Interviewer: The target is an 8-oxo-dGTP diphosphatase from Lachnospiraceae, with this sequence: MYVNEMTELMNICMIYDNHGNVLLQNRRKKNWAGVAFPGGHVEKGEALVPSVIREIKEETGLDIREVKLCGVKEWFRDGVRCMVFFYKTSCFSGTLQSSEEGEVFWAPIDKISEYPLAKDFEKNLELFHSEEISELFYEAGEKHILKKY

The starting minibinder is: NDSKKDSKYFFLVWEKMMKLFLIYLKIKRKEKKVDPGSKEGKKLKKILKILRKIMRKYAKELQENN

Structure prediction before any mutation:
């Protein structure tokens, strides 16, 4: 028997340049406080790649291209499967502009640890650069056991 | 074409730098859990300095080849 599952679809994008910098965002939301890569929600009926391009434009002012899907992160909240699709790209143009979601800024990769990083930042990095895993899966239930695939 | 070759080289250097950064973060977390004046704490601090230096060299290489 097939059963529909309620989902909440999101994205996150690591944008990097040719000088060893990544684009970070100092998020203002309480639940996701700290410095992280920019991203947002997939709208109803929206395809995934257009969604991440739109979110990055809204939050950073940049027009990105040639995004590469790196993996997914999943957990459950109130019977809803939450999914974040991880993208990366070095292809961008435009002028950086912060939004209401938080300040955006370039940071050298060797200086990232000097910022108050959001939770799971280190685990999220594994998805951006590992060929060994493509999924971070937090099991439903009170233990929230992490599985990597 | 030289620009395509540079793009592949850039990606390889960037990937190595990111792997080093992952290692750096793991060691940094371990350092926070030990006494900084201990033998282990001082060793971890030295390792972190070496990793930062290597990552900075990669970042400089990316800048010079761009």
């Amino acid at each position: 028997m097939y059963v529909n599952e309620m989902t909440e679809l999101m994205n996150i994008c690591m944008i990097y340049d040719n000088h060893g910098n990544v684009l970070l965002q100092n998020r203002r939301k309480k639940n996701w406080a700290g410095v992280a890569f920019p991203g947002g929600h997939v709208e109803k009926g929206e395809a995934l790649v257009p969604s991440v391009i739109r979110e990055i434009k809204e939050e950073t002012g940049l027009d990105i291209r040639e995004v590469k899907l790196c993996g997914v992160k999943e957990w459950f909240r109130d019977g809803v499967r939450c999914m974040v699709f991880f993208y990366k790209t070095s292809c961008f143009s435009g002028t950086l502009q912060s939004s209401e979601e938080g300040e955006v800024f370039w940071a050298p990769i060797d200086k990232i640890s000097e910022y108050p990083l959001a939770k799971d930042f280190e685990k999220n990095l594994e998805l951006f650069h590992s060929e060994e895993i493509s999924e971070l899966f937090y099991e439903a239930g009170e233990k929230h056991i992490l599985k990597k695939y | 074409n030289d620009s395509k070759k540079d793009s592949k080289y850039f990606f390889l250097v960037w990937e190595k730098m990111m792997k080093l950064f992952l290692i750096y973060l793991k060691i940094k977390r371990k350092e926070k859990k030990v006494d900084p004046g201990s033998k282990e704490g001082k060793k971890l601090k030295k390792i972190l300095k070496i990793l930062r230096k290597i990552m900075r060299k990669y970042a400089k290489e990316l800048q010079e080849n761009n």

What is the site like?

Designer: The target's helices present hydrophobic Ile109, Ile112, Phe121 and Leu125 among polar Asp110, Ser113, Glu122, Glu126 and His129. Strands contribute Met14, Tyr16, Gly20, Val22 and Lys88, and loops add Asn18, His19 and Leu117. All structures and binding changes here come from a computer model's assessment of each variant's interface, not from measurement. The starting binder has two helices and no reliable placement on the target.

Interviewer: Edits are all on the binder, each variant built on and compared with the running best, initially the start. What about Arg52 to Phe with Leu62 to Tyr, in the second helix?

Designer: Neither original residue has a known partner. The pair is computed to be unfavorable. The binder remains unplaced, so contacts offer no explanation.

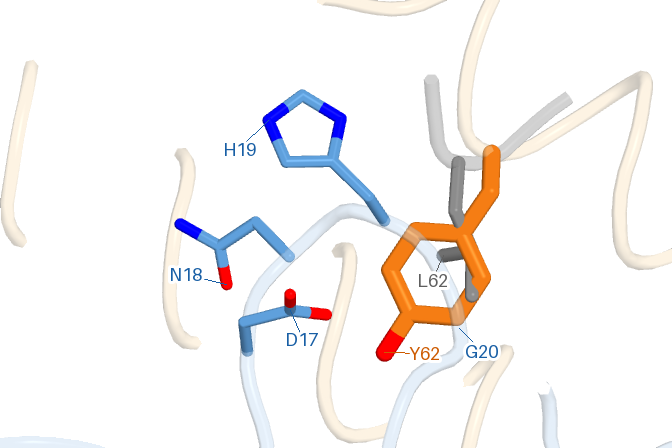
Leu62 to Tyr near target Asn18, His19 and Gly20, with the old side chain gray, the new one orange and target residues blue. Here and below, any dashes link polar atoms that lie close in one sampled model; some don't hold up in repeat predictions, and the text doesn't count them.

Interviewer: And Ala59 to Ser in the second helix, with Asn66 to His at the tail?

Designer: Both begin without defined contacts, and the change is computed to be neutral. Ser59 hydrogen bonds to target Asp110, while His66 rests against target His19 and hydrogen bonds to it. Such peripheral polar contacts may gain little over bonds to water.

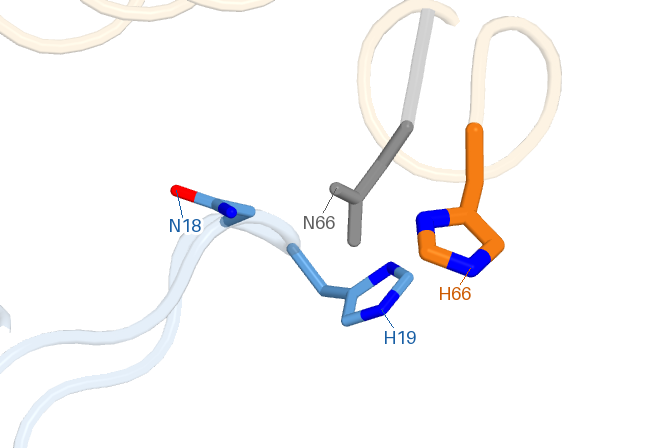
Asn66 to His beside target Asn18 and His19.

Interviewer: What about Phe10 to Ala in the first helix, with Arg52 to Asn?

Designer: What the old side chains touch is unknown. Losing the ring and the charge is computed to make little difference, and the placement stays uncertain.

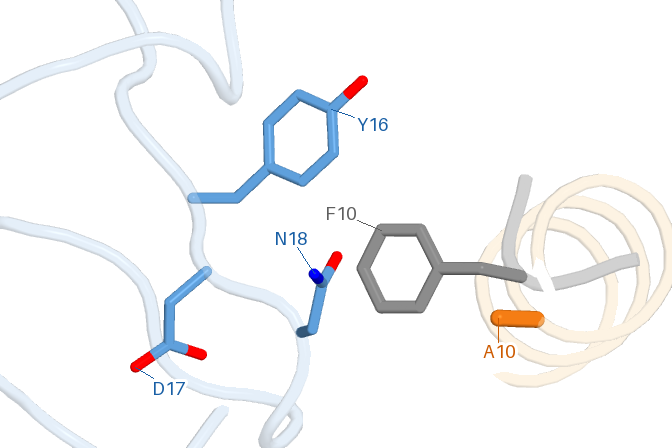
Phe10 to Ala near target Tyr16, Asp17 and Asn18.

Interviewer: Suppose we take Lys26 to Glu in the first helix, and Arg52 to Glu.

Designer: Neither basic residue has an established contact. This double charge reversal is computed to be unfavorable. Added negative charge may suit the site's acidic residues poorly, but no dependable pose supports that inference.

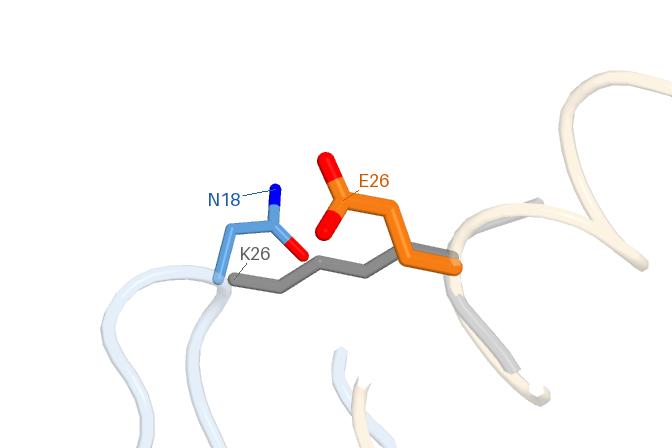
Lys26 to Glu near target Asn18, with the old binder overlaid on the new pose.

Interviewer: And Phe10 to His alone?

Designer: Phe10 has no assigned partner, and the swap is computed to be neutral. His10 only grazes target Asn18, probably too lightly to matter.

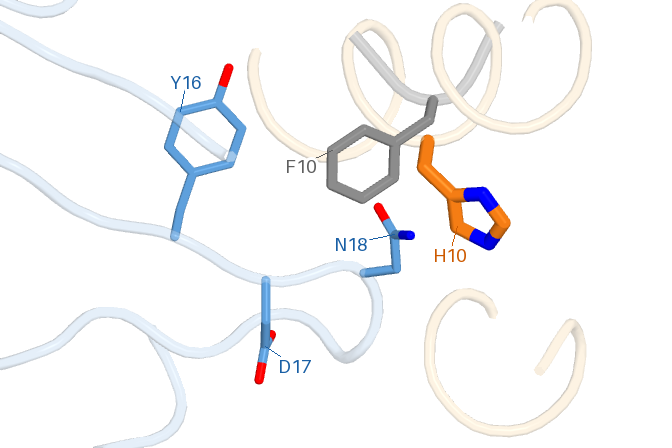
Phe10 to His beside target Tyr16, Asp17 and Asn18.

Interviewer: How about Phe10 to Met with its neighbor Phe11 to Ala?

Designer: Neither ring has known contacts, and the computed result is essentially unchanged. Neither replacement keeps in touch with the target, so they seem to offer no anchor.

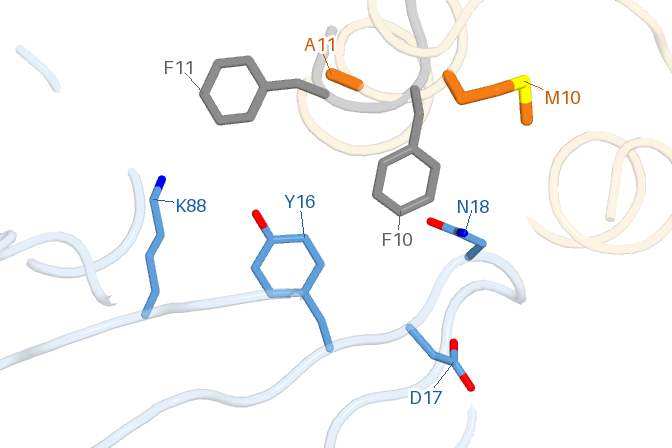
Phe10 to Met and Phe11 to Ala near target Tyr16, Asn18 and Lys88.

Interviewer: What does Leu12 to Met do, also in the first helix?

Designer: Leu12's contacts are undefined. This conservative edit is computed to be neutral, and the binder still finds no settled position.

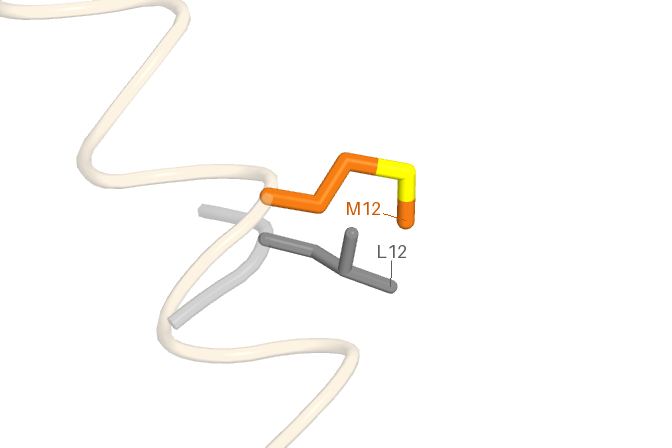
Leu12 to Met, with no target residue close enough to draw.

Interviewer: And Arg52 to Lys with Arg56 to Ile, both in the second helix?

Designer: Neither arginine has an identifiable partner. The computation shows no real change, and no trustworthy pose emerges to interpret.

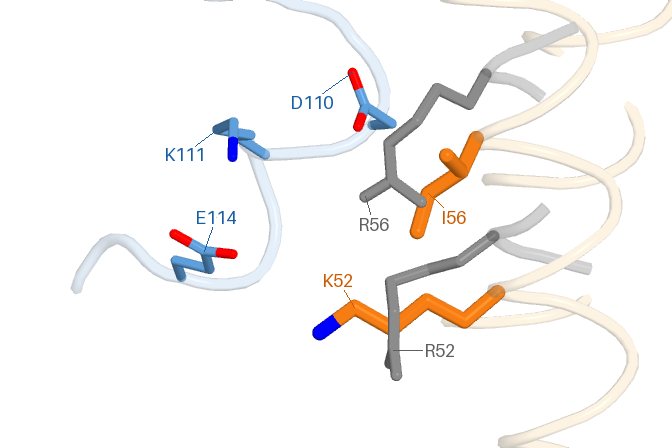
Arg52 to Lys and Arg56 to Ile near target Asp110, Lys111 and Glu114.

Interviewer: What about Phe10 to Leu with Lys26 to Arg?

Designer: The original contacts are again unknown, and the variant is computed to be neutral. Each edit preserves its side chain's general character, and the placement remains unresolved.

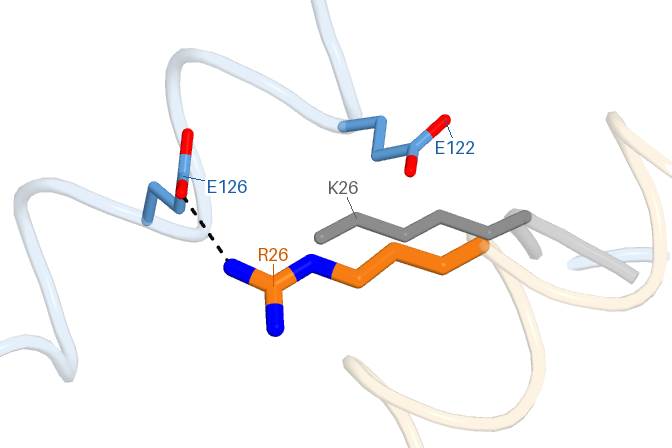
Lys26 to Arg near target Glu122 and Glu126.

Interviewer: And Glu15 to Asp with Phe21 to Tyr, in the first helix?

Designer: Neither starts with a defined contact. Together they are computed to be neutral. Asp15 brushes target His129. Tyr21 lies against target Ile109, Asp110, Ile112 and Leu125, and hydrogen bonds to the backbone of Ser113. It reaches a hydrophobic patch, but touching many residues need not mean fitting well.

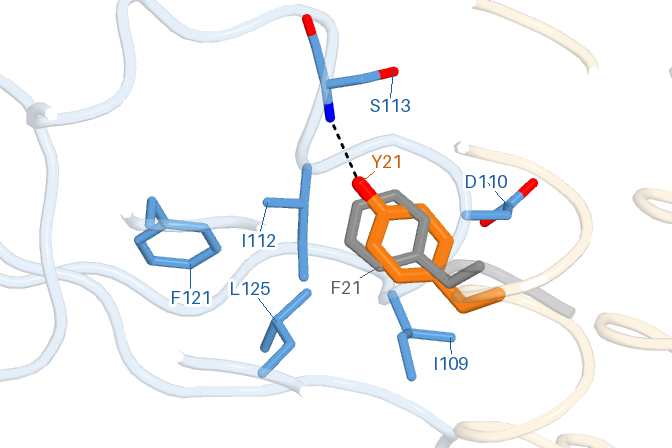
Phe21 to Tyr among target Ile109, Asp110, Ile112, Ser113 and Leu125.

Interviewer: How does Arg56 to Asn fare with Gln63 to Thr, in the second helix?

Designer: No partners can be assigned beforehand, and the combination is computed to be unfavorable. It has no reliable pose either. Both replacements favor helices less than the originals, which might contribute.

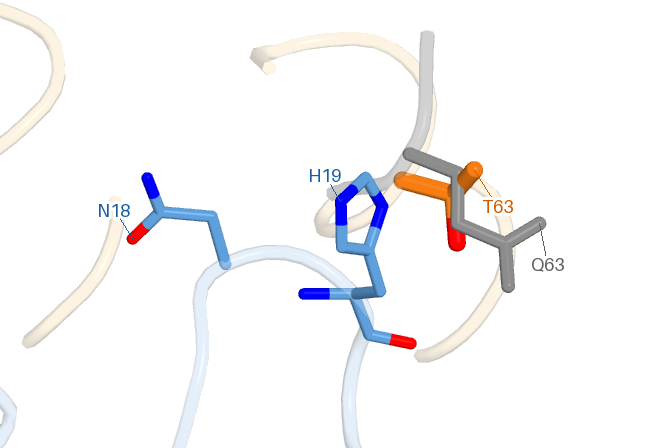
Gln63 to Thr near target Asn18 and His19.

Interviewer: And Phe10 to Leu with Asn66 to Asp?

Designer: From undefined contacts at both positions, the computed outcome is about level. The binder stays unplaced, leaving no interaction to explain.

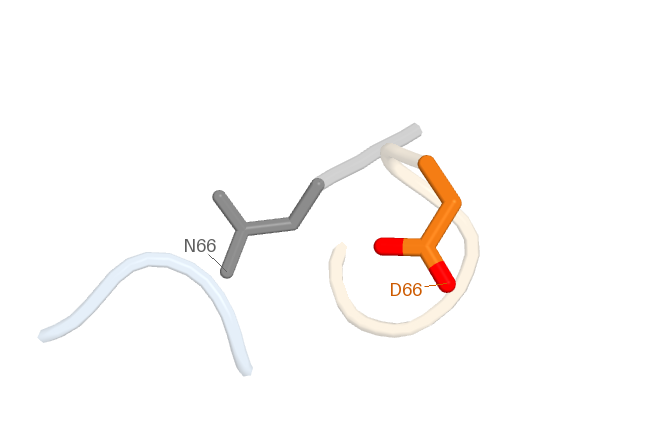
Asn66 to Asp, with the old binder overlaid on the new pose and no target residue close enough to draw.

Interviewer: What about Phe11 to Leu with Leu25 to Phe, in the first helix?

Designer: Neither old residue has an established partner. The exchange is computed to be neutral. Leu11 makes no lasting contact, while Phe25 leans on target Ser113, Leu117 and Glu122. That packing apparently isn't enough to lift the pair.

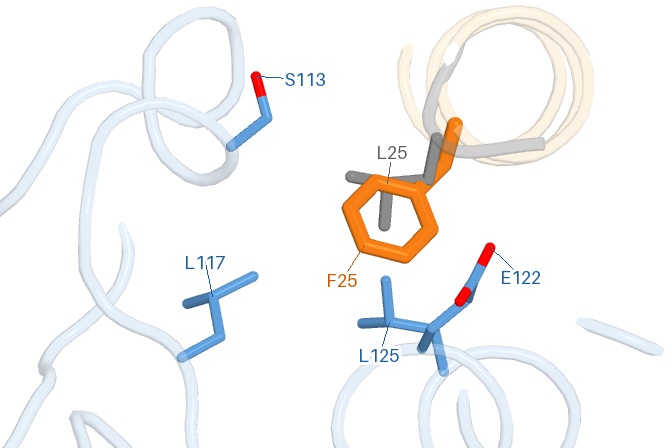
Leu25 to Phe beside target Ser113, Leu117 and Glu122.

Interviewer: And Phe21 to Asp with Leu62 to His?

Designer: Both hydrophobic residues lack known contacts, and replacing them is computed to be unfavorable. No dependable pose appears. A carboxylate would plausibly suit the patch that Tyr21 reaches poorly, but the edit at 62 could equally be responsible.

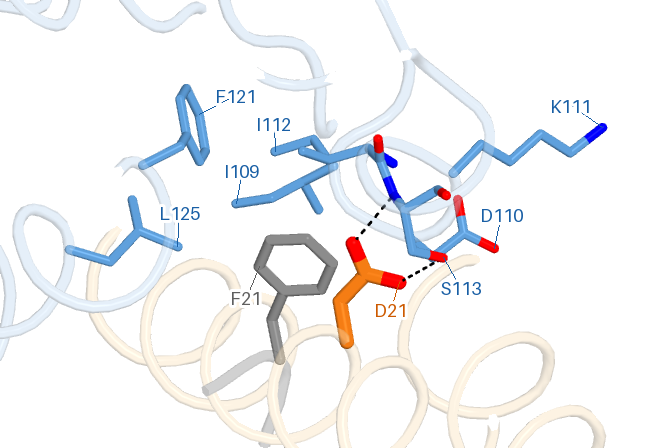
Phe21 to Asp near target Ile109, Asp110, Ile112 and Leu125.

Interviewer: What about Phe21 to Val alone?

Designer: Phe21 has no defined partner in the start. This edit is computed to be strongly favorable, and the variant becomes the running best. Val21 nestles against target Ile109 and Ile112. I infer that a compact hydrophobic group lets the helix seat where Phe or Tyr is too bulky and Asp too polar.

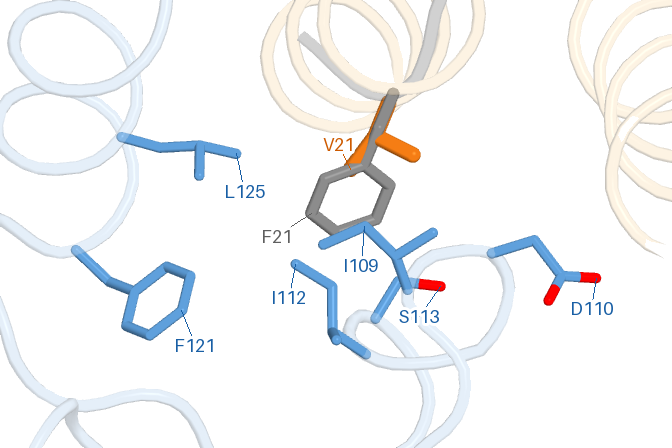
Phe21 to Val beside target Ile109, Ile112 and Leu125.

Interviewer: With Val21 kept, what about Trp14 to Arg in the first helix, plus Gln63 to Asn?

Designer: Binder Trp14 packs against target Tyr16, Gly20, Val22 and Ile109, while Gln63 just skims target His19. The pair is computed to be unfavorable, so it is dropped. Arg14 retains only Tyr16, Asn63 still skims His19, and binder Met55 loses contact with target Asp110. Replacing a broad ring with a flexible, charged chain on that largely nonpolar surface is the likely cost, though the edits aren't separated.

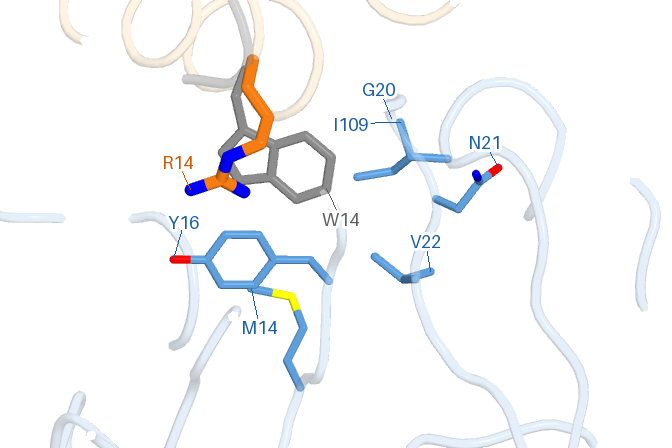
Trp14 to Arg among target Tyr16, Gly20, Val22 and Ile109.

Interviewer: And Leu22 to His with Lys28 to Met, in the first helix?

Designer: Binder Leu22 rests on target Glu126, and Lys28 has no consistent contact. This variant is computed to be favorable and becomes the running best. His22 packs against target Glu122, Leu125, Glu126 and His129, hydrogen bonding to His129 and to both the side chain and backbone of Glu122. Met28 meets target Ser113.

Elsewhere, binder Glu15 and Arg56 gain salt bridges to target Lys88 and Asp110, respectively. Binder Leu25 gains target Phe121, while binder Met18 loses target Leu125. Histidine plausibly suits this polar rim because it can both pack and hydrogen bond, but neither edit can be credited alone.

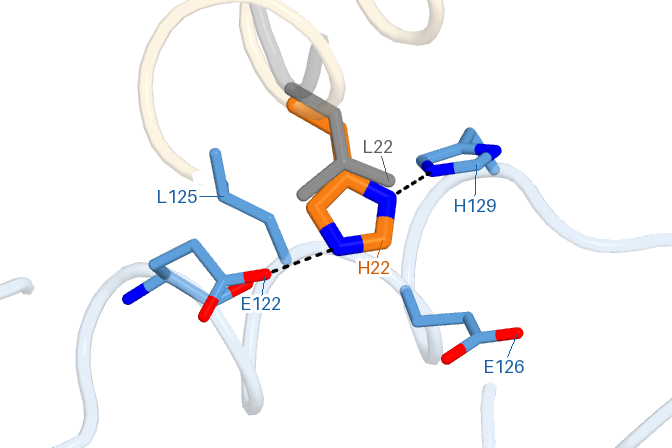
Leu22 to His among target Glu122, Leu125, Glu126 and His129.

Interviewer: Which design is best overall?

Designer: The one carrying Phe21 to Val, Leu22 to His and Lys28 to Met. It is computed to be far more favorable than the start, with a confidently predicted interface. Its sequence is: NDSKKDSKYFFLVWEKMMKLVHIYLKIMRKEKKVDPGSKEGKKLKKILKILRKIMRKYAKELQENN

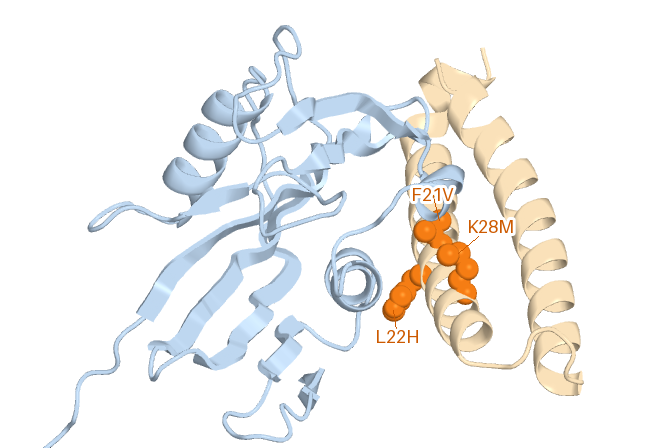
The final complex, with the target pale blue, the binder pale orange and side chains that differ from the start as orange spheres.

Interviewer: What does this target want from a binder?

Designer: The predictions favor a helix with a largely hydrophobic face. The clearest preference is for a small nonpolar residue, Val, at binder position 21, against target Ile109 and Ile112. A broad aromatic at 14 appears to suit the surface around target Tyr16 and Val22. Binder Met17, Met18 and Leu25 extend the packing, although the methionines are never varied.

Around that core, the predictions favor His22 by target Glu122 and His129, together with Met28 by target Ser113. Complementary charges line the modelled edge: binder Glu15 with target Lys88, Arg29 with target Glu122, and Arg56 with target Asp110.

They argue against bulky rings at 21 and, less certainly because the edits are paired, against Asp at 21, Arg at 14, or Glu at both 26 and 52. The neutral variants say little about what the final interface tolerates, since all are built on a binder without a settled pose.